Mutating a minibinder against lumazine synthase 2

The target is 6,7-dimethyl-8-ribityllumazine synthase 2, an enzyme of riboflavin biosynthesis. The site considered here spans helices and neighbouring loops.

Target sequence: MDPPAIEHPRFAKPQRVAFVQACWHRDVVEEARIAFMKEAEARHLTHVDVFEVPGSFEIPLHAQILAKTRRYTAIVAAGLVVDGGIYRHEFVADTVIKALMDVQLRTEVPVFSAVLTPQQFHETEVHYDFFRRHFAIKGVEVAEACANTLLGLERLRGQVAAGIA

Starting minibinder, 80 residues: MSWSGADEPTIDELAVIAQHSYFEHVAGPERFKPWDDLSEEQREFFRRIAREFKEAYPEGFESAAEFLAAFTRFFLELMR

This is the structural model for those sequences.
Amino acid sequence: MDPPAIEHPRFAKPQRVAFVQACWHRDVVEEARIAFMKEAEARHLTHVDVFEVPGSFEIPLHAQILAKTRRYTAIVAAGLVVDGGIYRHEFVADTVIKALMDVQLRTEVPVFSAVLTPQQFHETEVHYDFFRRHFAIKGVEVAEACANTLLGLERLRGQVAAGIA
Amino acid sequence: MSWSGADEPTIDELAVIAQHSYFEHVAGPERFKPWDDLSEEQREFFRRIAREFKEAYPEGFESAAEFLAAFTRFFLELMR
Repeated sequence: MDPPAIEHPRFAKPQRVAFVQACWHRDVVEEARIAFMKEAEARHLTHVDVFEVPGSFEIPLHAQILAKTRRYTAIVAAGLVVDGGIYRHEFVADTVIKALMDVQLRTEVPVFSAVLTPQQFHETEVHYDFFRRHFAIKGVEVAEACANTLLGLERLRGQVAAGIA
Repeated sequence: MSWSGADEPTIDELAVIAQHSYFEHVAGPERFKPWDDLSEEQREFFRRIAREFKEAYPEGFESAAEFLAAFTRFFLELMR
């Protein structure tokens, strides 16, 4: 007899996710989308629209535009940020992440990041394989975070409406 | 994001963002080279864009999202 399947909670209201993916190094970044889609389906996030942008610096503007349409209950960003330069990696990487956080707070649409910002990225098969696996792991993590946050927001907003919070 | 104090980005930090925008919108991402692998002439090209952007927005921005949106628009207008 097989063990019972894990049953994730269902949402009270329909959820629609915008997945914004950078095309720069698509072969490794796409692993996050593939893993996200599989895990999201199991968590009842079945309406996911995919948007491709040239690179990670274009993600925050697209996320903001999509959030302002009010058609999406969550936004997921996937991309790779490398500068290959001296010690200024922190500013470049932080700018994208900070911009995504700003979109979330300004629009109140949760934004989940699978944007990896490694300090070193070499175009070797070993590094590509390593980052493919890392992006896949991140895709699962983001799907879990997205589903759990949306469930938590439903609960919080219900409590606020009821005067309990 | 302020152009003053400890949080002010350096010209080179802005130039790296211009470099990414250039390879994403103009030259193609497959031709991207790390900043340290660029020639000095190439680095100065992006530094010039960064300086022009900073002159166009002397008061800076209230958020990183506003900064990147403005930079994207500025860059695309420059490359038309």

The target's helices offer nonpolar residues such as F57, P60 and F91 among charged ones such as E58, D102 and R106, while its loops contribute W24, P54, I86 and R88. All structures and binding changes here are computed, and none has been checked by experiment. Each variant mutates the template, meaning the best binder so far.

1. Q: The starting design has no reliable placement on the target, so its contacts are unknown. What follows from E24Q in helix 1, with P34R and S63T in loops? A: Predicted binding is unchanged, and the template stays. The placement remains uncertain, so removing the charge at position 24 while keeping a similar size appears insufficient in this combination.

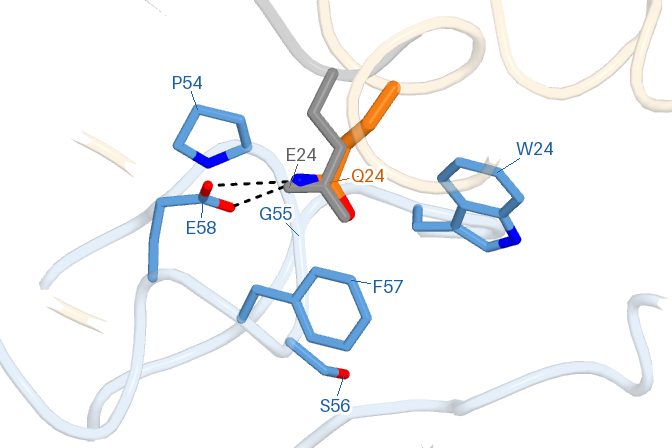
E24Q near target W24, P54 and E58, with the old side chain gray, the new one orange and target residues blue. Only one of the repeated predictions is pictured each time, with dashes for its possible hydrogen bonds; some don't hold up in repeat predictions, and the text doesn't count them.

2. Q: Binder L14 in helix 1 and A65 in helix 3 likewise have no assignable contacts. How do L14G and A65V fare? A: Computed binding stays about level, and neither mutation is kept. There is still no dependable interface to interpret.

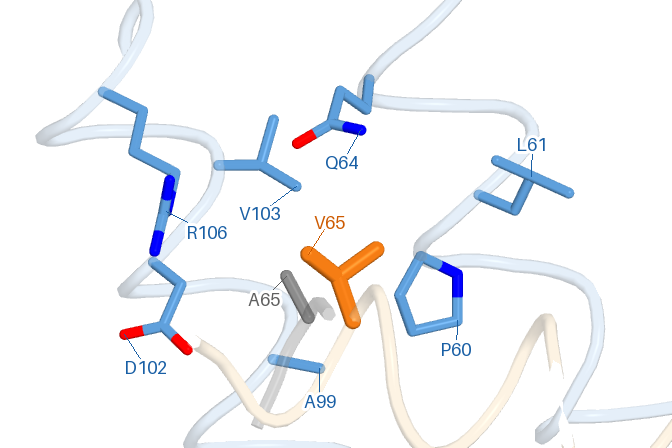
A65V beside target P60, A99, D102 and R106.

3. Q: Binder E24 still has no known partners. What does E24A do alone? A: Predicted binding is improved, and this becomes the template. The binder now takes a defined position, with A24 against target W24 and P54. Since glutamine did not help, the likely advantage is a small nonpolar side chain that lets helix 1 approach these rings.

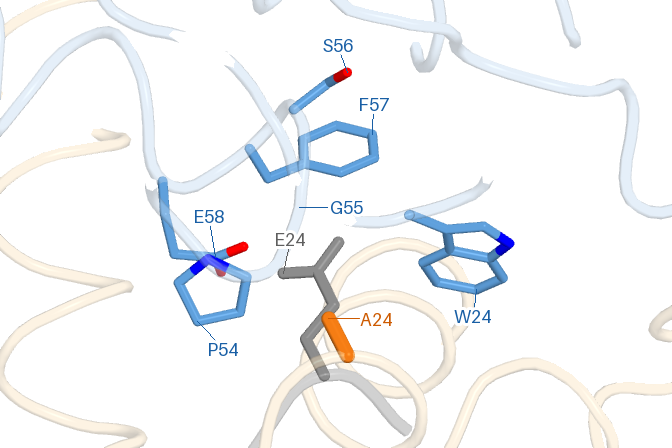
E24A with target W24, P54, F57 and E58.

4. Q: Binder V16 in helix 1 rests on target V92. Binder A65 meets target A99 and D102, hydrogen-bonding to the latter through its backbone. What happens with V16F and A65K? A: Predicted affinity is far lower, and both are discarded. The binder can no longer be placed reliably. Phenylalanine may crowd its spot, or lysine may bring charge onto a partly nonpolar surface; their effects cannot be separated.

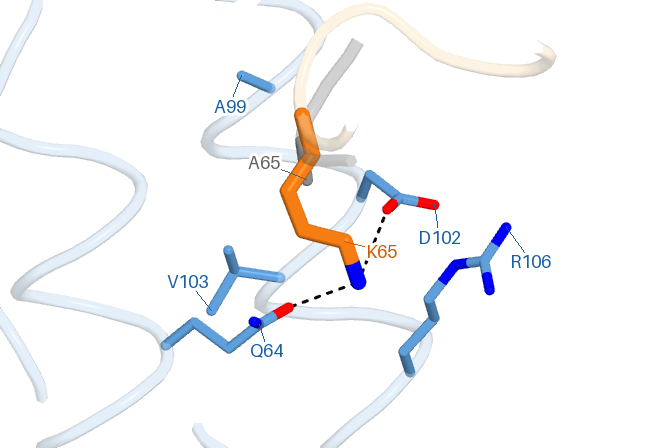
A65K near target A99, D102, V103 and R106.

5. Q: In helix 3, binder F67 lies against target T95. What is the effect of F67N? A: The variant is predicted to bind more weakly, so F67 stays. This mutation alone makes the placement uncertain, suggesting that the large nonpolar ring supports the interface, the binder's own fold, or both, as a small polar amide cannot.

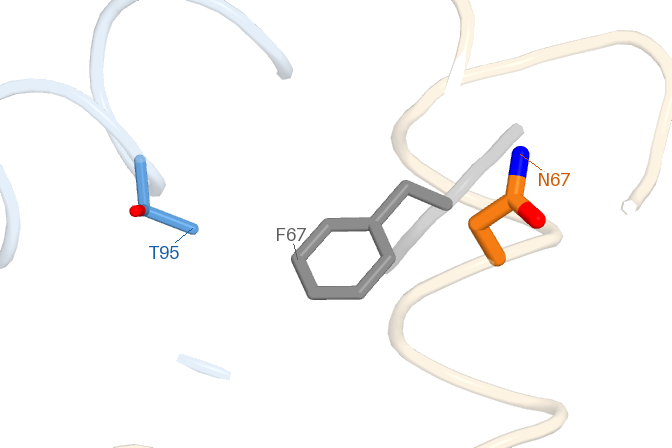
F67N next to target T95.

6. Q: Binder A24 contacts target W24 and P54, while binder loop residue D36 grazes target G84 and G85. What do A24V and D36W do? A: Computed binding goes down, and the template stands. No trustworthy arrangement emerges. Both mutations add bulk where the chains approach, so crowding at either position is plausible.

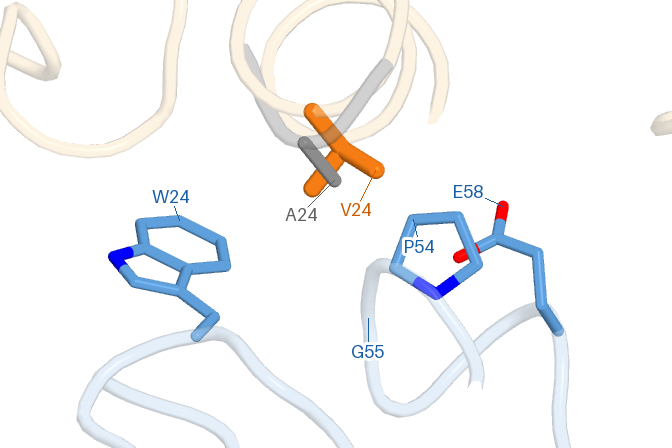
A24V beside target W24, P54, G55 and E58.

7. Q: The binder's first residue, M1, leans on target F91. How does M1F compare? A: Predicted affinity is about the same, and M1 is retained. The new ring finds no lasting partner, which suggests that this contact from the chain's end contributes little.

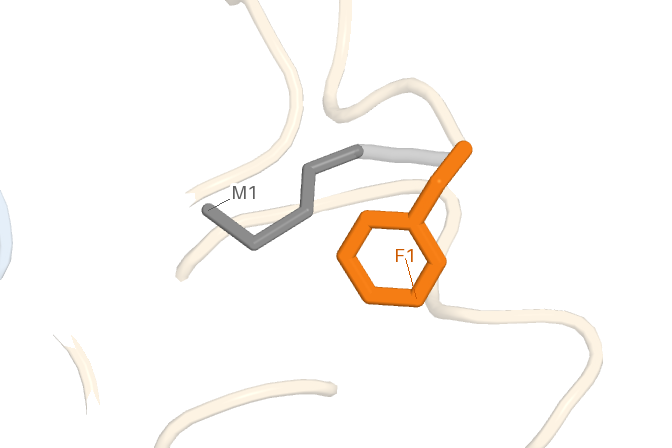
M1F, with the old binder laid onto the new pose and no target residue close enough to draw.

8. Q: Binder D36 skims target G84 and G85, and binder A65 sits against target A99 and D102. What comes of D36S with A65L? A: The variant is predicted to bind more tightly and becomes the template. Binder L65 keeps the backbone hydrogen bond to target D102 and also reaches target P60, Q64, V103 and R106. Binder S36 forms a backbone-to-backbone hydrogen bond with target G84. Elsewhere, binder F67 gains target F91, while binder F23 and A24 lose target W24. Leucine probably fills nonpolar space that alanine leaves empty, though either mutation could supply the gain.

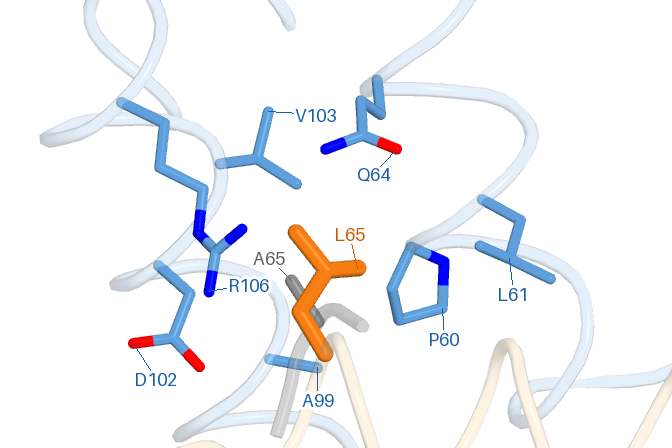
A65L among target P60, Q64, A99, D102, V103 and R106.

9. Q: Binder A24 now rests on target P54, and binder S36 bonds to the backbone of target G84. What results from A24I and S36N? A: Predicted binding is reduced, so neither is carried forward. Binder I24 touches both target W24 and P54, while binder N36 only brushes the target loop and the backbone bond passes to binder W35. Binder P29 loses target P54. Isoleucine may hold the helix too far out, consistent with the valine variant, but neither substitution is tested alone.

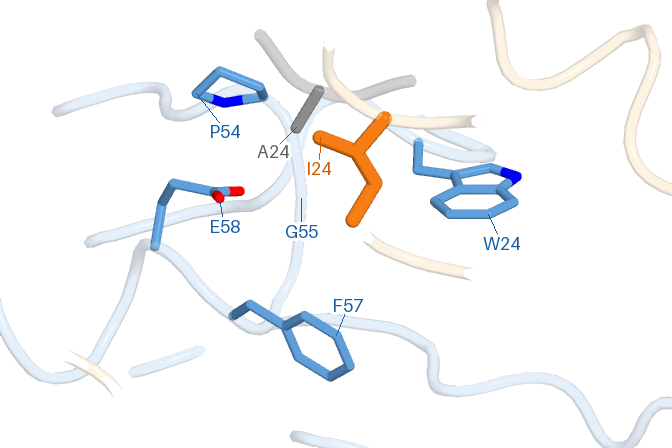
A24I with target W24, P54, F57 and E58.

10. Q: Binder D7, in a loop, forms a salt bridge with target R88, and binder E66, in helix 3, forms one with target R106. What about D7P with E66G? A: Predicted affinity is lower, and the template is kept. Neither new residue holds a steady contact. Lost charge pairing is a likely cause, although glycine may also loosen the helix and proline may constrain the loop.

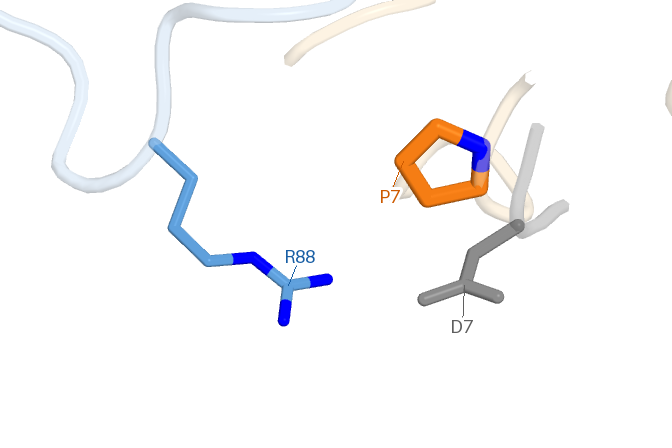
D7P near target R88.

11. Q: Binder D7 pairs with target R88, while binder T72 in helix 3 just reaches target L61. How do D7L and T72R fare? A: Computed binding goes up, and both enter the template. Binder R72 settles against target L61, whereas binder L7 makes only glancing contact with target R88 and F91. Arginine's long side chain may supply packing that threonine cannot, though the credit is uncertain. The gain comes despite binder E13 nearing the like-charged target E90. The salt bridge at position 7 appears dispensable, pointing to E66G or the proline itself for the previous loss.

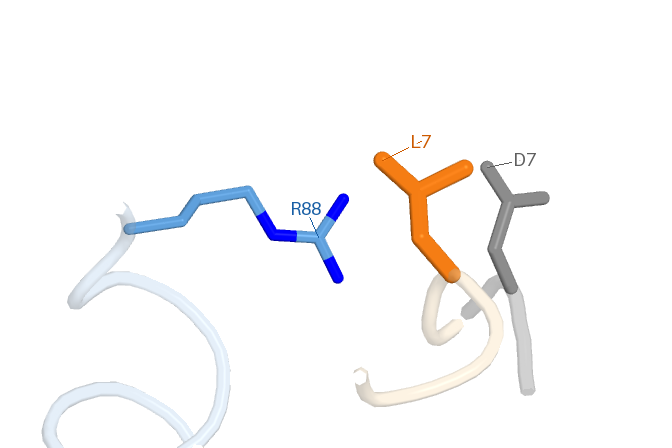
D7L near target R88.

12. Q: Binder E13 in helix 1 lies among target I86, F91 and V92, forms a salt bridge with target R88, and hydrogen-bonds to the backbone of target E90 and F91. Binder A24 meets target P54, and binder L65 covers the patch around target V103. What follows from E13L, A24D and L65K? A: Predicted binding is greatly reduced, and all are dropped. The binder has no dependable position. Leucine cannot reproduce glutamate's polar bonds, and the other mutations put charges against nonpolar partners, so each could contribute.

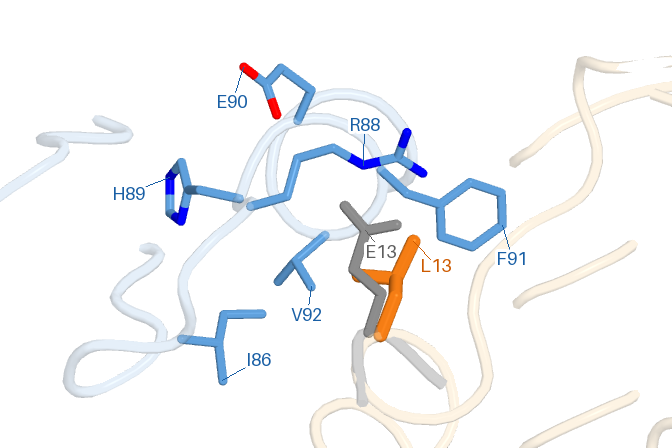
E13L, with the variant laid onto the earlier design's pose, beside target I86, R88, E90 and F91.

13. Q: Binder Q19 in helix 1 has no persistent partner, and binder loop residue F32 touches target W24. What do Q19M and F32Y change? A: Predicted binding is essentially unchanged, as is the template. Binder M19 stays out of steady contact, and binder Y32 keeps target W24, so either aromatic ring seems to serve.

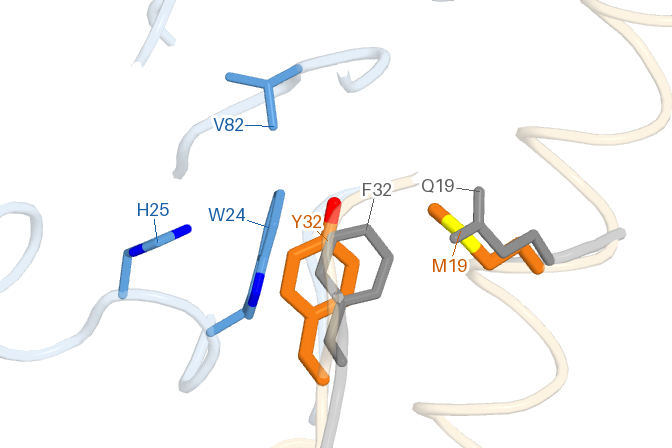
F32Y and Q19M with target W24, H25 and V82.

14. Q: In this template, binder S36 lightly contacts target G84, binder L65 spans the patch from target P60 to R106, and binder R72 lies on target L61. What is the effect of S36D, L65A and R72H? A: Computed binding goes down sharply, and none is kept. Binder D36 hydrogen-bonds to the backbone of target I86, but binder A65 retains only target A99 and the bond to D102, and binder H72 scarcely reaches target E58. Binder E13 also loses its salt bridge. Reduced packing along helix 3 probably contributes, though no single mutation can be blamed.

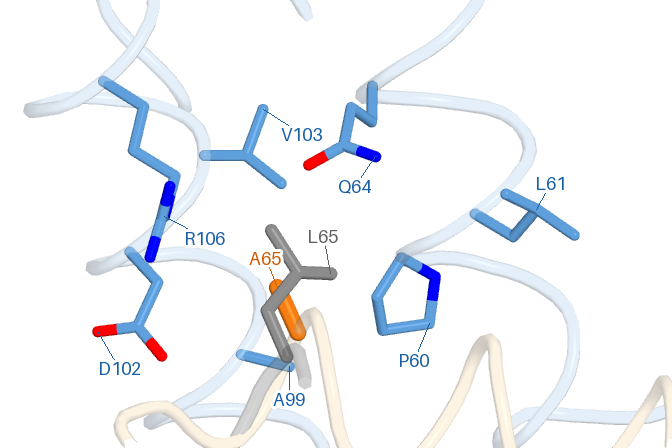
L65A among target P60, A99, D102, V103 and R106.

15. Q: Binder S21 in helix 1 and R31 in a loop have no consistent target contacts, while binder F32 meets target W24. What happens with S21F, R31G and F32Y? A: Predicted affinity is higher, and all three are kept. Binder F21 grazes target F57 and E58, binder G31 has no steady partner, and binder Y32 stays on target W24. Elsewhere, binder F23 regains target W24, binder L68 meets target F57, and binder R72 forms a salt bridge with target E58. The mutated residues' own contacts explain little. Since the earlier variant containing F32Y was neutral, S21F or R31G may help the interface settle indirectly.

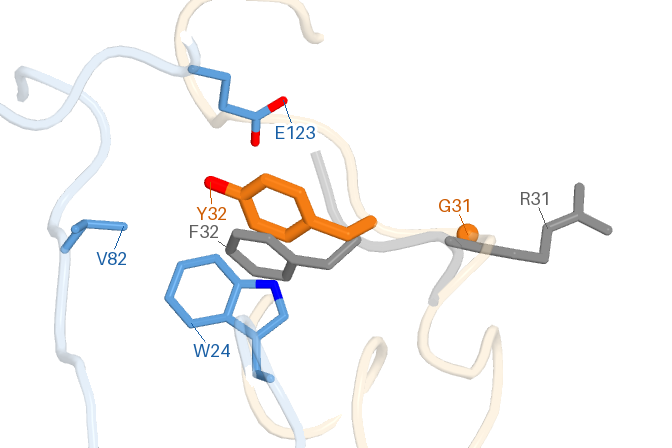
F32Y and R31G with target W24, V82 and E123.

Variant 15 is the best overall and is predicted to bind far more tightly than the start. It carries D7L, S21F, E24A, R31G, F32Y, D36S, A65L and T72R.

Final sequence: MSWSGALEPTIDELAVIAQHFYFAHVAGPEGYKPWSDLSEEQREFFRRIAREFKEAYPEGFESALEFLAAFRRFFLELMR

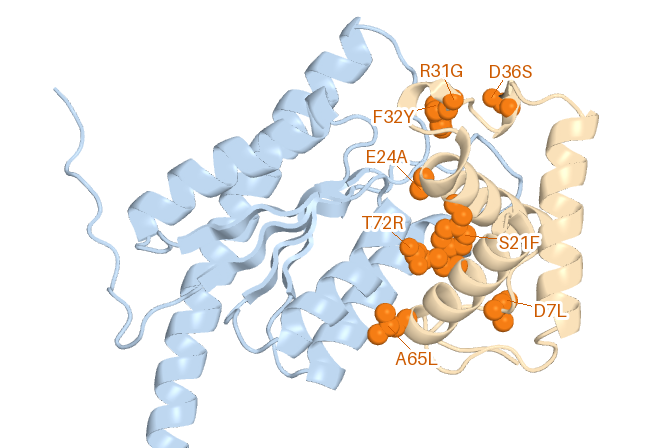
The final complex, with the target pale blue, the binder pale orange and side chains that differ from the start as orange spheres.

The predictions favor a binder that lays two helices across the target's nonpolar patches and pairs with nearby charges. In helix 1, the clearest preference is a small nonpolar residue, alanine, at position 24 beside target P54. Binder E13 engages target R88 and the nearby backbone, binder V16 and I17 supply nonpolar packing, and binder F23 and an aromatic residue at loop position 32 meet target W24.

In helix 3, the predictions favor phenylalanine at 67 against target F91 and T95. On the evidence of combined mutations, they also favor leucine at 65 across target P60, A99 and V103, glutamate at 66 opposite target R106, and arginine at 72 near target E58, along with serine at loop position 36. They disfavor asparagine at binder position 67 and, less certainly, larger or charged side chains at 24, lysine or alanine at 65, and removal of the glutamates at 13 and 66.